A binder for this site has to satisfy a chemically mixed surface, where helices rich in glutamine and dotted with charged and hydrophobic side chains meet proline-containing loops. The target is the mitochondrial Cx9C motif-containing protein 4 of Schizosaccharomyces pombe, and the binder is an antibody Fv.

Target sequence: MVDCQKEACNLQSCIQRNQYNQGNCEKFVNDLLLCCKRWYDKNSLTGNEAPHTCPELKPLLRQLSSRNLT

Starting design: VH: QVQLVQSGAEVKKPGASVKVSCKGSGYTFTVSLIHWVRQAPGQRLEWIGEIYASNGIARYNQKFKGRVTLTVDISASTAYMELSSLRSEDTAVYYCARYLYLTAEKEIWGQGTLVTVSS VL: DVVMTQSPLSLPVTPGEPASISCRSSQSLLDSLFLTSLNWYLQKPGQSPQLLIYGISNRRSGVPDRFSGSGSGTDFTLKISRVEAEDVGVYYCMQASQSLPTFGQGTKVEIK

Predicted complex (target, then binder):
């Protein structure tokens, strides 16, 4: 769970399998977003740079809220 | 900081091929989606294709009809774009750019590579 | 392919005045929570394109708040509330939805 690379790869693979129709990949979007949220929860006060597989915190929270994943 | 550094300018004759390299950060390269975009003088940006470094799977703009091949060398943290059967209208600046889904705000671009095709 | 049409193609402005650039897509763009369906770029002379706005309305970190994006469906707008000399260059919209990415023709913003 340290860098969410597996979740990012799973999302990319889903997109490629589905001929870039991203609507069929919602589970993998949610998995990546939740992985990134766990990283920020653990590291918000450490000064460590978030994984490049993760959005910045503000966009991340906006996406979680709109998906009711709080 | 992560940067994309492209190979130098090329001058080619019609019918030849060119291979442009795009070298990135080693440890972040495996999850990178590398796009290739070109811009002919005075023209709009034109998307050529993309390749996912982790699995080497690429997709292409059909305008290039198999004249373009995208590859990666993970051990060298380098993506390549090869364009064959060059024509004068292929004269352009060729860019690589990196991003991944959900991280669009972290997009970075290479400096561009001028490819000139002339007799 | 999705055709992106920008208007105007040339936009001379006086510093301190607002500017507005329109971008229209030939198909309704997919508005997904994780997709960057519509982005705006600035290309200054001799430079690579720079991302300004992603996902219609989100400013990239470091982009001044005088830049804003809006729109939906097929109609999208980039606004600059007060143009500064450093804002000159060519502005492109780009869609990266479920079809292959395509760019608008560009809008050249210059000081008159």
């Amino acid at each position: 769970m340290v860098d969410c690379q597996k979740e990012a790869c799973n999302l990319q693979s889903c997109i490629q399998r589905n001929q870039y129709n991203q609507g069929n990949c919602e589970k993998f979007v949610n998995d990546l977003l939740l992985c990134c949220k766990r990283w920020y929860d653990k590291n918000s006060l450490t000064g460590n740079e978030a994984p490049h597989t993760c959005p910045e915190l503000k966009p991340l929270l906006r996406q979680l809220s709109s998906r009711n994943l709080t | 900081q992560v940067q994309l550094v492209q190979s130098g300018a090329e001058v080619k004759k019609p019918g030849a091929s060119v291979k442009v390299s795009c070298k990135g950060s080693g440890y972040t390269f495996t999850v990178s989606l590398i796009h290739w975009v070109r811009q002919a003088p005075g023209q709009r940006l034109e998307w050529i294709g993309e390749i996912y470094a982790s699995n080497g799977i690429a997709r292409y703009n059909q305008k290039f009809k198999g004249r373009v091949t995208l590859t990666v060398d993970i051990s060298a943290s380098t993506a390549y774009m090869e364009l064959s059967s060059l024509r004068s209208e292929d004269t352009a600046v060729y860019y690589c750019a990196r991003y991944l889904y959900l991280t669009a705000e972290k997009e970075i671009w290479g400096q561009g590579t001028l490819v000139t095709v002339s007799s | 392919d999705v055709v992106m049409t920008q208007s105007p193609l040339s936009l001379p402005v006086t510093p301190g005045e607002p500017a507005s650039i329109s971008c229209r897509s030939s198909q309704s763009l997919l508005d997904s929570l994780f997709l960057t369906s519509l982005n705006w770029y600035l290309q200054k002379p001799g430079q690579s394109p720079q991302l300004l706005i992603y996902g219609i309305s989100n400013r990239r970190s470091g982009v001044p708040d005088r830049f804003s994006g809006s729109g939906s469906g097929t109609d999208f707008t980039l606004k600059i509330s007060r143009v500064e000399a450093e804002d000159v260059g060519v502005y492109y919209c780009m869609q990266a939805s479920q079809s292959l990415p395509t760019f608008g023709q560009g809008t050249k913003v210059e000081i008159k």

Every structure and every effect on binding described here comes from computation rather than experiment. Binder residues are marked HC (heavy chain) or LC (light chain), and unmarked residues belong to the target. Numbering is sequential along each chain. Each variant is made from, and compared with, the best design so far, called the parent sequence.

## Variant 1

Problem: HC Tyr101 lies against Gln12 and Ile15, while LC Ser32 makes no lasting contact. Is predicted binding preserved, improved or reduced following HC Tyr101Leu/LC Ser32Tyr?

Solution: Reduced. The leucine keeps both contacts and adds Leu11, while the new tyrosine finds no steady partner. HC position 101 may prefer an aromatic ring, although either edit could be responsible.

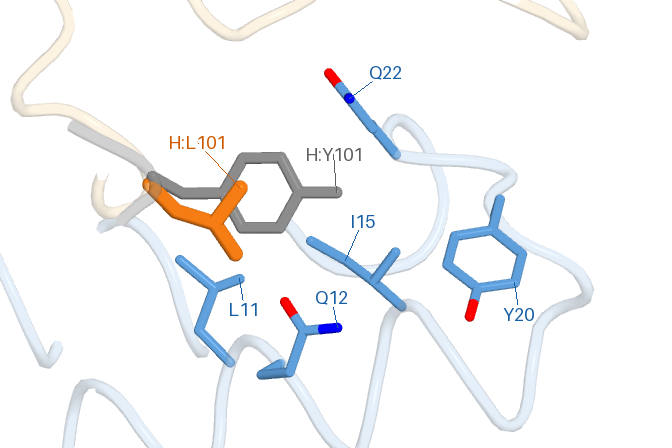
HC Tyr101Leu is shown near Leu11, Gln12 and Ile15, with the old side chain gray, the new one orange and target residues blue. In every panel, a dashed line is a polar contact in that particular model; the text counts only contacts that most of the models share.

## Variant 2

Problem: HC Tyr52 rests on Cys9 and Gln12. Report the expected binding outcome of HC Tyr52Leu relative to the parent sequence.

Solution: Likely impaired. Leucine touches Gln12 and Ser13, the pose shifts, and HC Asn55 and HC Ile57 lose Gln16. A flat ring probably helps seat this loop against the helix.

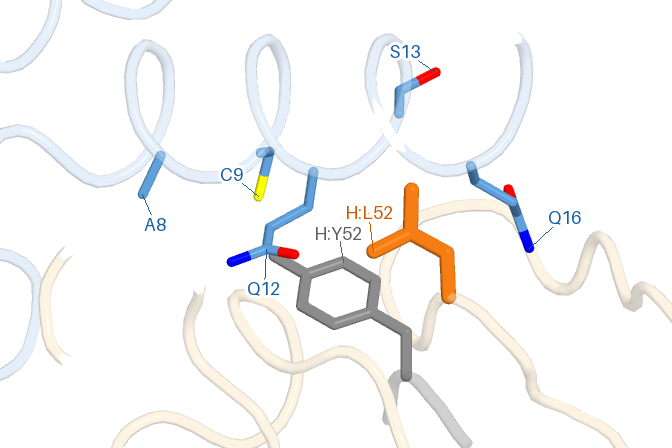
HC Tyr52Leu is shown with Cys9, Gln12, Ser13 and Gln16.

## Variant 3

Problem: HC Val31 contacts Gln5 and Thr53, HC Arg59 contacts Tyr20, and HC Leu102 sits among Leu11, Val29, Leu32 and Leu33. True or false: HC Val31Leu/HC Arg59Val/HC Leu102Val is predicted to bind less tightly than the parent sequence.

Solution: True, far less tightly. The complex cannot be modelled reliably, so contacts offer no explanation. Shortening the side chain at the hydrophobic patch is one possible cause.

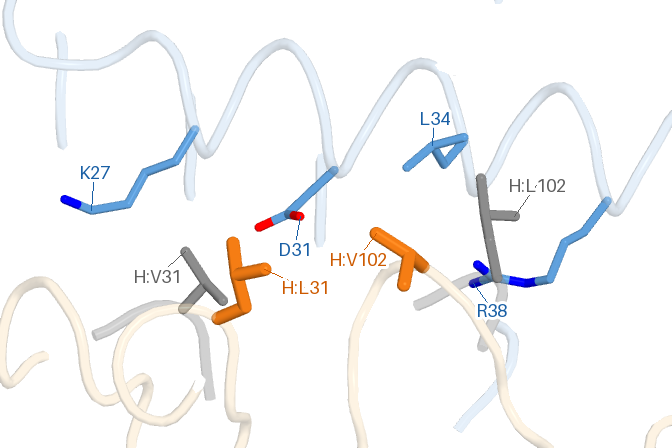
HC Leu102Val and HC Val31Leu are shown with Lys27, Asp31, Leu34 and Arg38, the parent overlaid on the variant's pose.

## Variant 4

Problem: HC Tyr52 touches Cys9 and Gln12, and LC Asn58 hydrogen-bonds to Arg62. Is the Fv a worse predicted binder after HC Tyr52Phe/LC Asn58Tyr?

Solution: No, it is predicted to bind better, and both edits carry forward. Phenylalanine keeps both contacts, suggesting that the hydroxyl is dispensable. The new tyrosine packs against Arg62, and aromatic faces often suit arginine's flat, charged end. Neither edit can be credited alone.

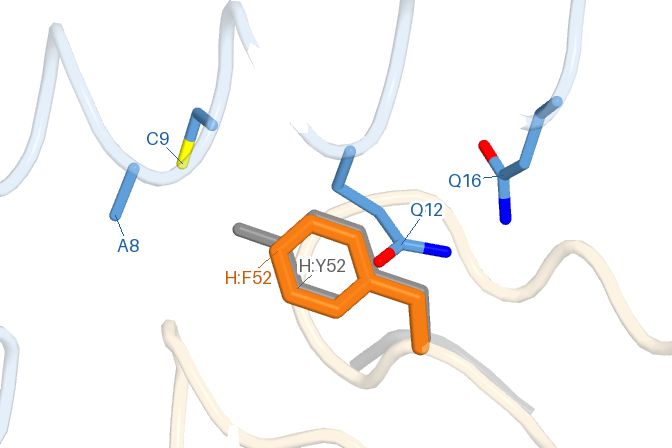
HC Tyr52Phe is shown with Ala8, Cys9, Gln12 and Gln16.

## Variant 5

Problem: HC Leu100 contacts Thr53, HC Thr103 contacts Cys54 and Pro55, and LC Phe34 grazes Arg67. Categorise the prediction for HC Leu100His/HC Thr103Val/LC Phe34Gly: affinity-enhancing, affinity-reducing or affinity-neutral.

Solution: Affinity-enhancing in the model, and all three edits join the parent sequence. Histidine brushes His52 and Thr53, valine covers Thr53, Cys54 and Pro55, and glycine has no stable contact. Elsewhere, HC Arg98 and HC Lys106 reach His52. Replacing threonine's hydroxyl with a methyl may suit the nonpolar cysteine and proline, but that edit is not isolated.

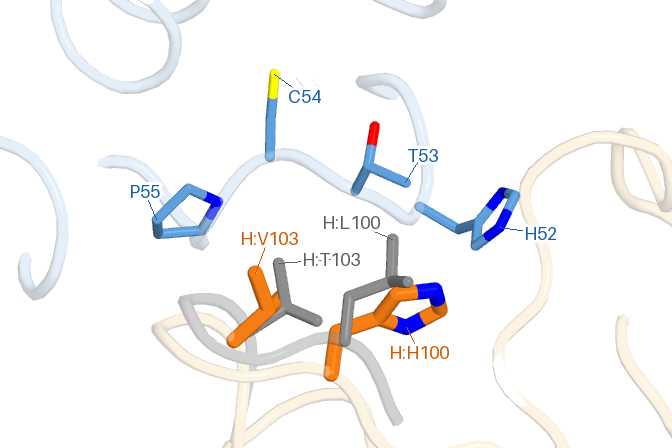
HC Thr103Val and HC Leu100His are shown along His52 to Pro55.

## Variant 6

Problem: HC Ser32 skims His52, LC Tyr58 lies against Arg62, and LC Ser99 has no steady partner. Does HC Ser32Ala/LC Tyr58Asn/LC Ser99Gly give the target a stronger predicted partner?

Solution: No, a weaker one is predicted. Alanine and glycine make no lasting contact, and asparagine resumes its hydrogen bond to Arg62. Losing the ring may matter, as may the departure of HC Tyr27 and HC Arg98 from His52.

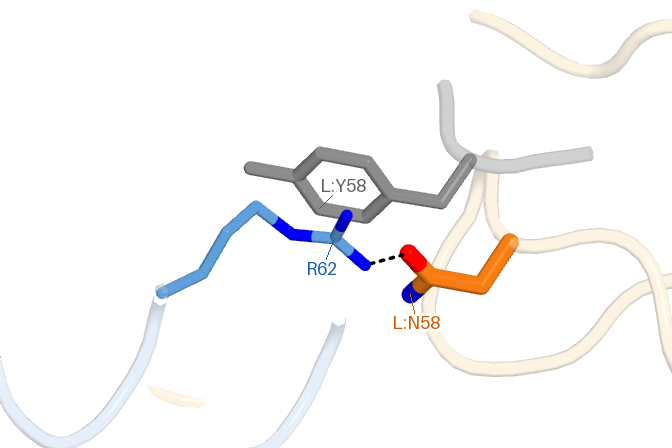
LC Tyr58Asn is shown beside Arg62.

## Variant 7

Problem: HC His100 only brushes His52 and Thr53. Is modelled binding preserved, improved or reduced following HC His100Leu?

Solution: Preserved, and the parent sequence keeps histidine. Leucine makes similarly light contact with those residues and Gln12. This suggests that the gain in variant 5 owes more to one or both of its other edits.

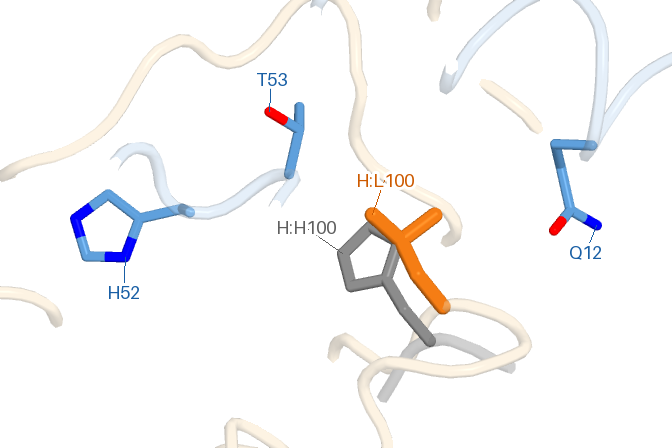
HC His100Leu is shown with Gln12, His52 and Thr53.

## Variant 8

Problem: HC Asn55 hydrogen-bonds to Gln16, and LC Tyr58 rests on Arg62. HC Glu105 touches Pro55, Glu56 and Pro59, bonding to the Glu56 backbone despite their like charges. Report the expected outcome of HC Asn55Lys/HC Glu105Tyr/LC Tyr58Glu.

Solution: Binding is predicted to be greatly impaired. Lysine gives up Gln16 and merely grazes Cys9 and Ser13. Tyrosine loses Pro59 but bonds to the Cys54 and Glu56 backbones, and glutamate forms a salt bridge with Arg62. Better charge pairing apparently fails to repay the lost contacts, perhaps because charged groups are costly to pull from water.

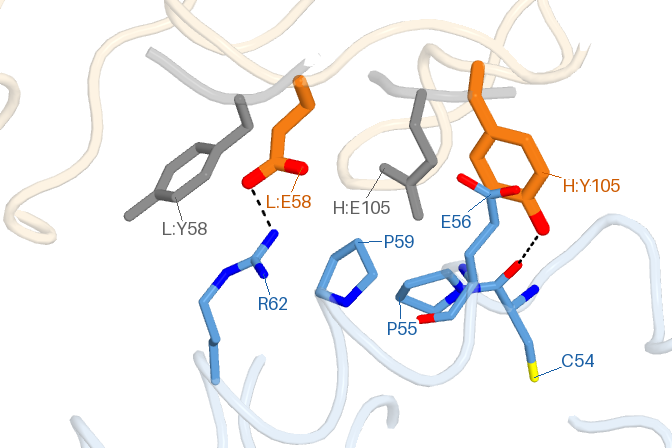
HC Glu105Tyr and LC Tyr58Glu are shown with Pro55, Glu56, Pro59 and Arg62.

## Variant 9

Problem: HC Leu102 nestles against the target's Val29 and Leu33, and its backbone bonds to Gln63. True or false: HC Leu102Asn is predicted to bind less tightly than the parent sequence.

Solution: True, computed binding weakens. Asparagine keeps the backbone bond but lies against Gln63 instead of the hydrophobic residues. A polar amide is probably a poor match for that patch.

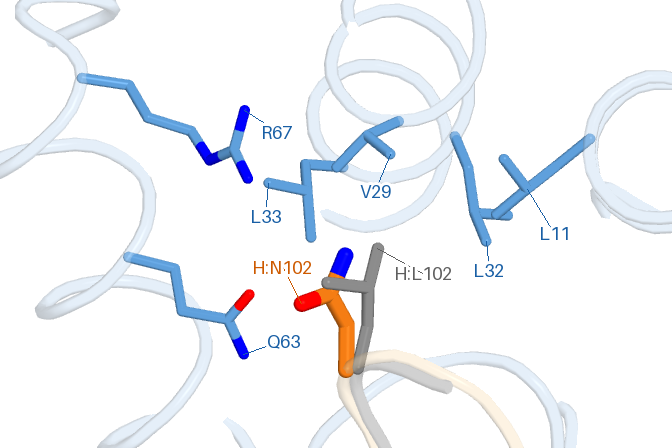
HC Leu102Asn is shown with the target's Leu11, Val29, Leu33 and Gln63.

## Variant 10

Problem: HC Leu33 presses against Gln12. Is the Fv a worse predicted binder after HC Leu33Asp?

Solution: Yes, it is predicted to bind worse. Aspartate scarcely reaches Gln12. The methylene groups of that glutamine probably favor a nonpolar neighbor over a short, charged one.

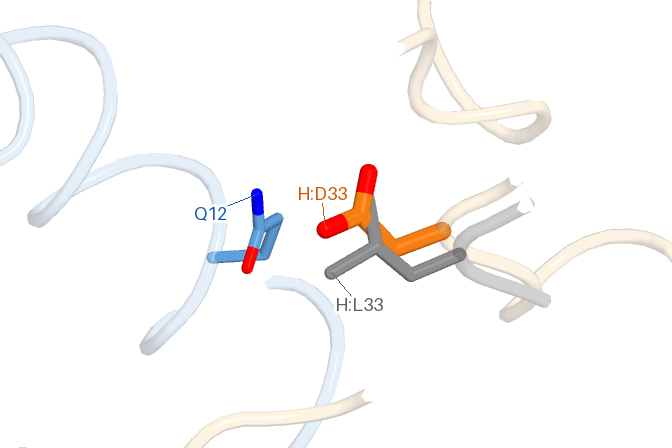
HC Leu33Asp is shown beside Gln12.

## Variant 11

Problem: HC Lys106 bonds to the Pro51 and Cys54 backbones and touches His52 and Glu56, while LC Arg60 has no stable contact. Categorise HC Lys106Arg/LC Arg60Lys by predicted affinity: enhancing, reducing or neutral.

Solution: Affinity-neutral as modelled, and neither edit is kept. The new arginine retains Cys54 and His52 and bonds to Tyr40 in place of Pro51, while the new lysine stays unengaged. Either long, positive hydrogen-bond donor seems able to serve this loop.

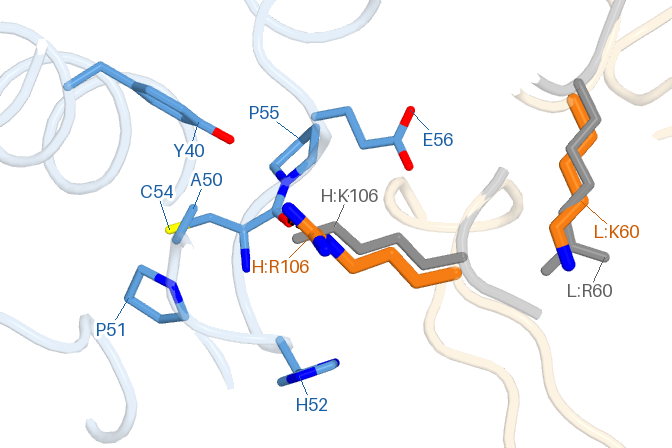
HC Lys106Arg and LC Arg60Lys are shown with Tyr40, Pro51, His52 and Cys54.

## Variant 12

Problem: HC His100 skims His52 and Thr53, and LC Tyr58 contacts Arg62. Does HC His100Leu/LC Tyr58Asn give the target a stronger predicted partner?

Solution: No, the prediction is probably for a weaker one. Leucine settles against Gln12, and asparagine hydrogen-bonds to Arg62. Since HC His100Leu alone is neutral, losing the tyrosine is the likelier cause.

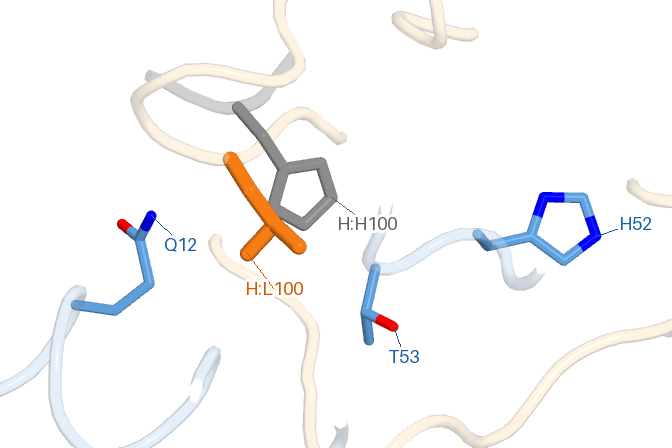
HC His100Leu is shown near Gln12, His52 and Thr53.

## Variant 13

Problem: HC Asn55 bonds to Gln16, HC Ile57 holds Gln16 through packing and a backbone bond, and HC His100 grazes His52 and Thr53. Is predicted binding preserved, improved or reduced following HC Asn55His/HC Ile57Thr/HC His100Ile?

Solution: Reduced. The new histidine bonds to Ser13, threonine still touches Gln16, and isoleucine meets His52. Losing the hydrogen bonds to Gln16 is a plausible cause, though the edits cannot be separated.

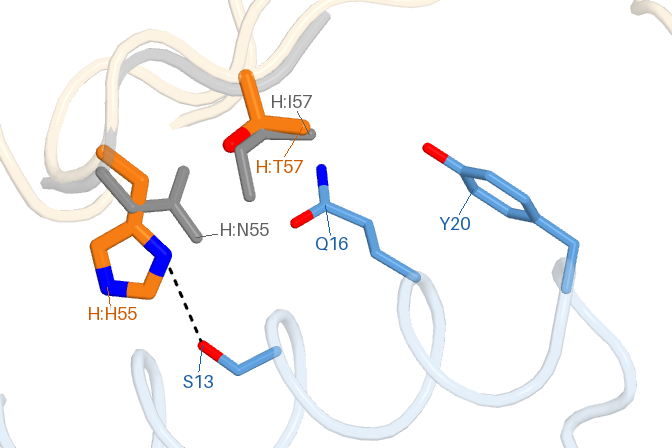
HC Ile57Thr and HC Asn55His are shown with Ser13, Gln16 and Tyr20.

## Variant 14

Problem: HC Tyr101 now contacts Ile15 and Gln22. Report the expected binding outcome of HC Tyr101Phe.

Solution: Likely improved, and the edit enters the parent sequence. Phenylalanine keeps Gln22 but not Ile15, while LC Asp31 gains a hydrogen bond to Gln22 and the LC Leu33 backbone gains one to Arg67. Removing the hydroxyl while keeping the ring may let the light chain settle closer.

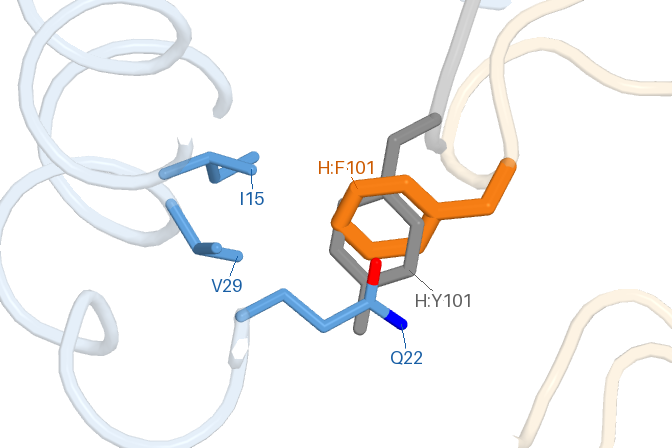
HC Tyr101Phe is shown with Ile15, Gln22 and Val29.

## Variant 15

Problem: HC Tyr27 and HC Arg98 both lie against His52. True or false: HC Tyr27His/HC Arg98Ala is predicted to bind less tightly than the parent sequence.

Solution: True, and by a wide margin. No trustworthy pose emerges, so the new contacts are unknown. One or both original side chains may cradle His52 or support the antibody's own loops.

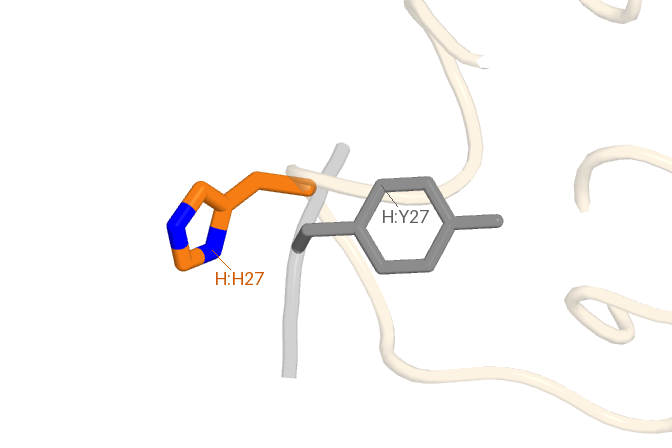
HC Tyr27His is shown with the parent overlaid on the variant's pose and no target residue near enough to draw.

## What this target wants

The best design overall is variant 14, with predicted binding far better than the start. It carries HC Tyr52Phe/HC Leu100His/HC Tyr101Phe/HC Thr103Val and LC Phe34Gly/LC Asn58Tyr.

Final design: VH: QVQLVQSGAEVKKPGASVKVSCKGSGYTFTVSLIHWVRQAPGQRLEWIGEIFASNGIARYNQKFKGRVTLTVDISASTAYMELSSLRSEDTAVYYCARYHFLVAEKEIWGQGTLVTVSS VL: DVVMTQSPLSLPVTPGEPASISCRSSQSLLDSLGLTSLNWYLQKPGQSPQLLIYGISYRRSGVPDRFSGSGSGTDFTLKISRVEAEDVGVYYCMQASQSLPTFGQGTKVEIK

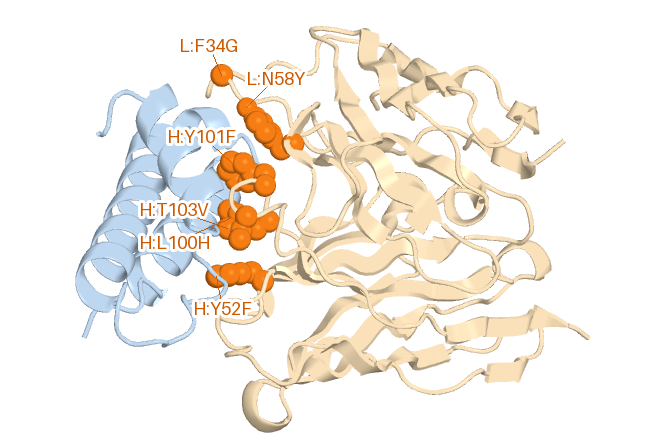
The final complex is shown with the target pale blue, the binder pale orange and side chains that differ from the start as orange spheres.

Along the helices, the predictions favor nonpolar side chains even beside glutamines: HC Phe52 on Cys9 and Gln12, HC Leu33 on Gln12, HC Phe101 on Gln22 and HC Leu102 on Val29. Combined edits give less direct support to HC Asn55 bonding to Gln16 and to LC Tyr58 lying against Arg62.

Along the loop from Pro51 to Glu56, the favored design places HC Tyr27 and HC Arg98 around His52, HC Val103 on Cys54 and Pro55, and HC Glu105 and HC Lys106 on the backbone. Arginine appears acceptable at HC position 106, as does leucine at HC position 100.

The predictions disfavor leucine at HC position 52, aspartate at HC position 33, asparagine at HC position 102, and shrinking HC Tyr27 and HC Arg98 together. They also caution against giving up established packing and hydrogen bonds for a salt bridge.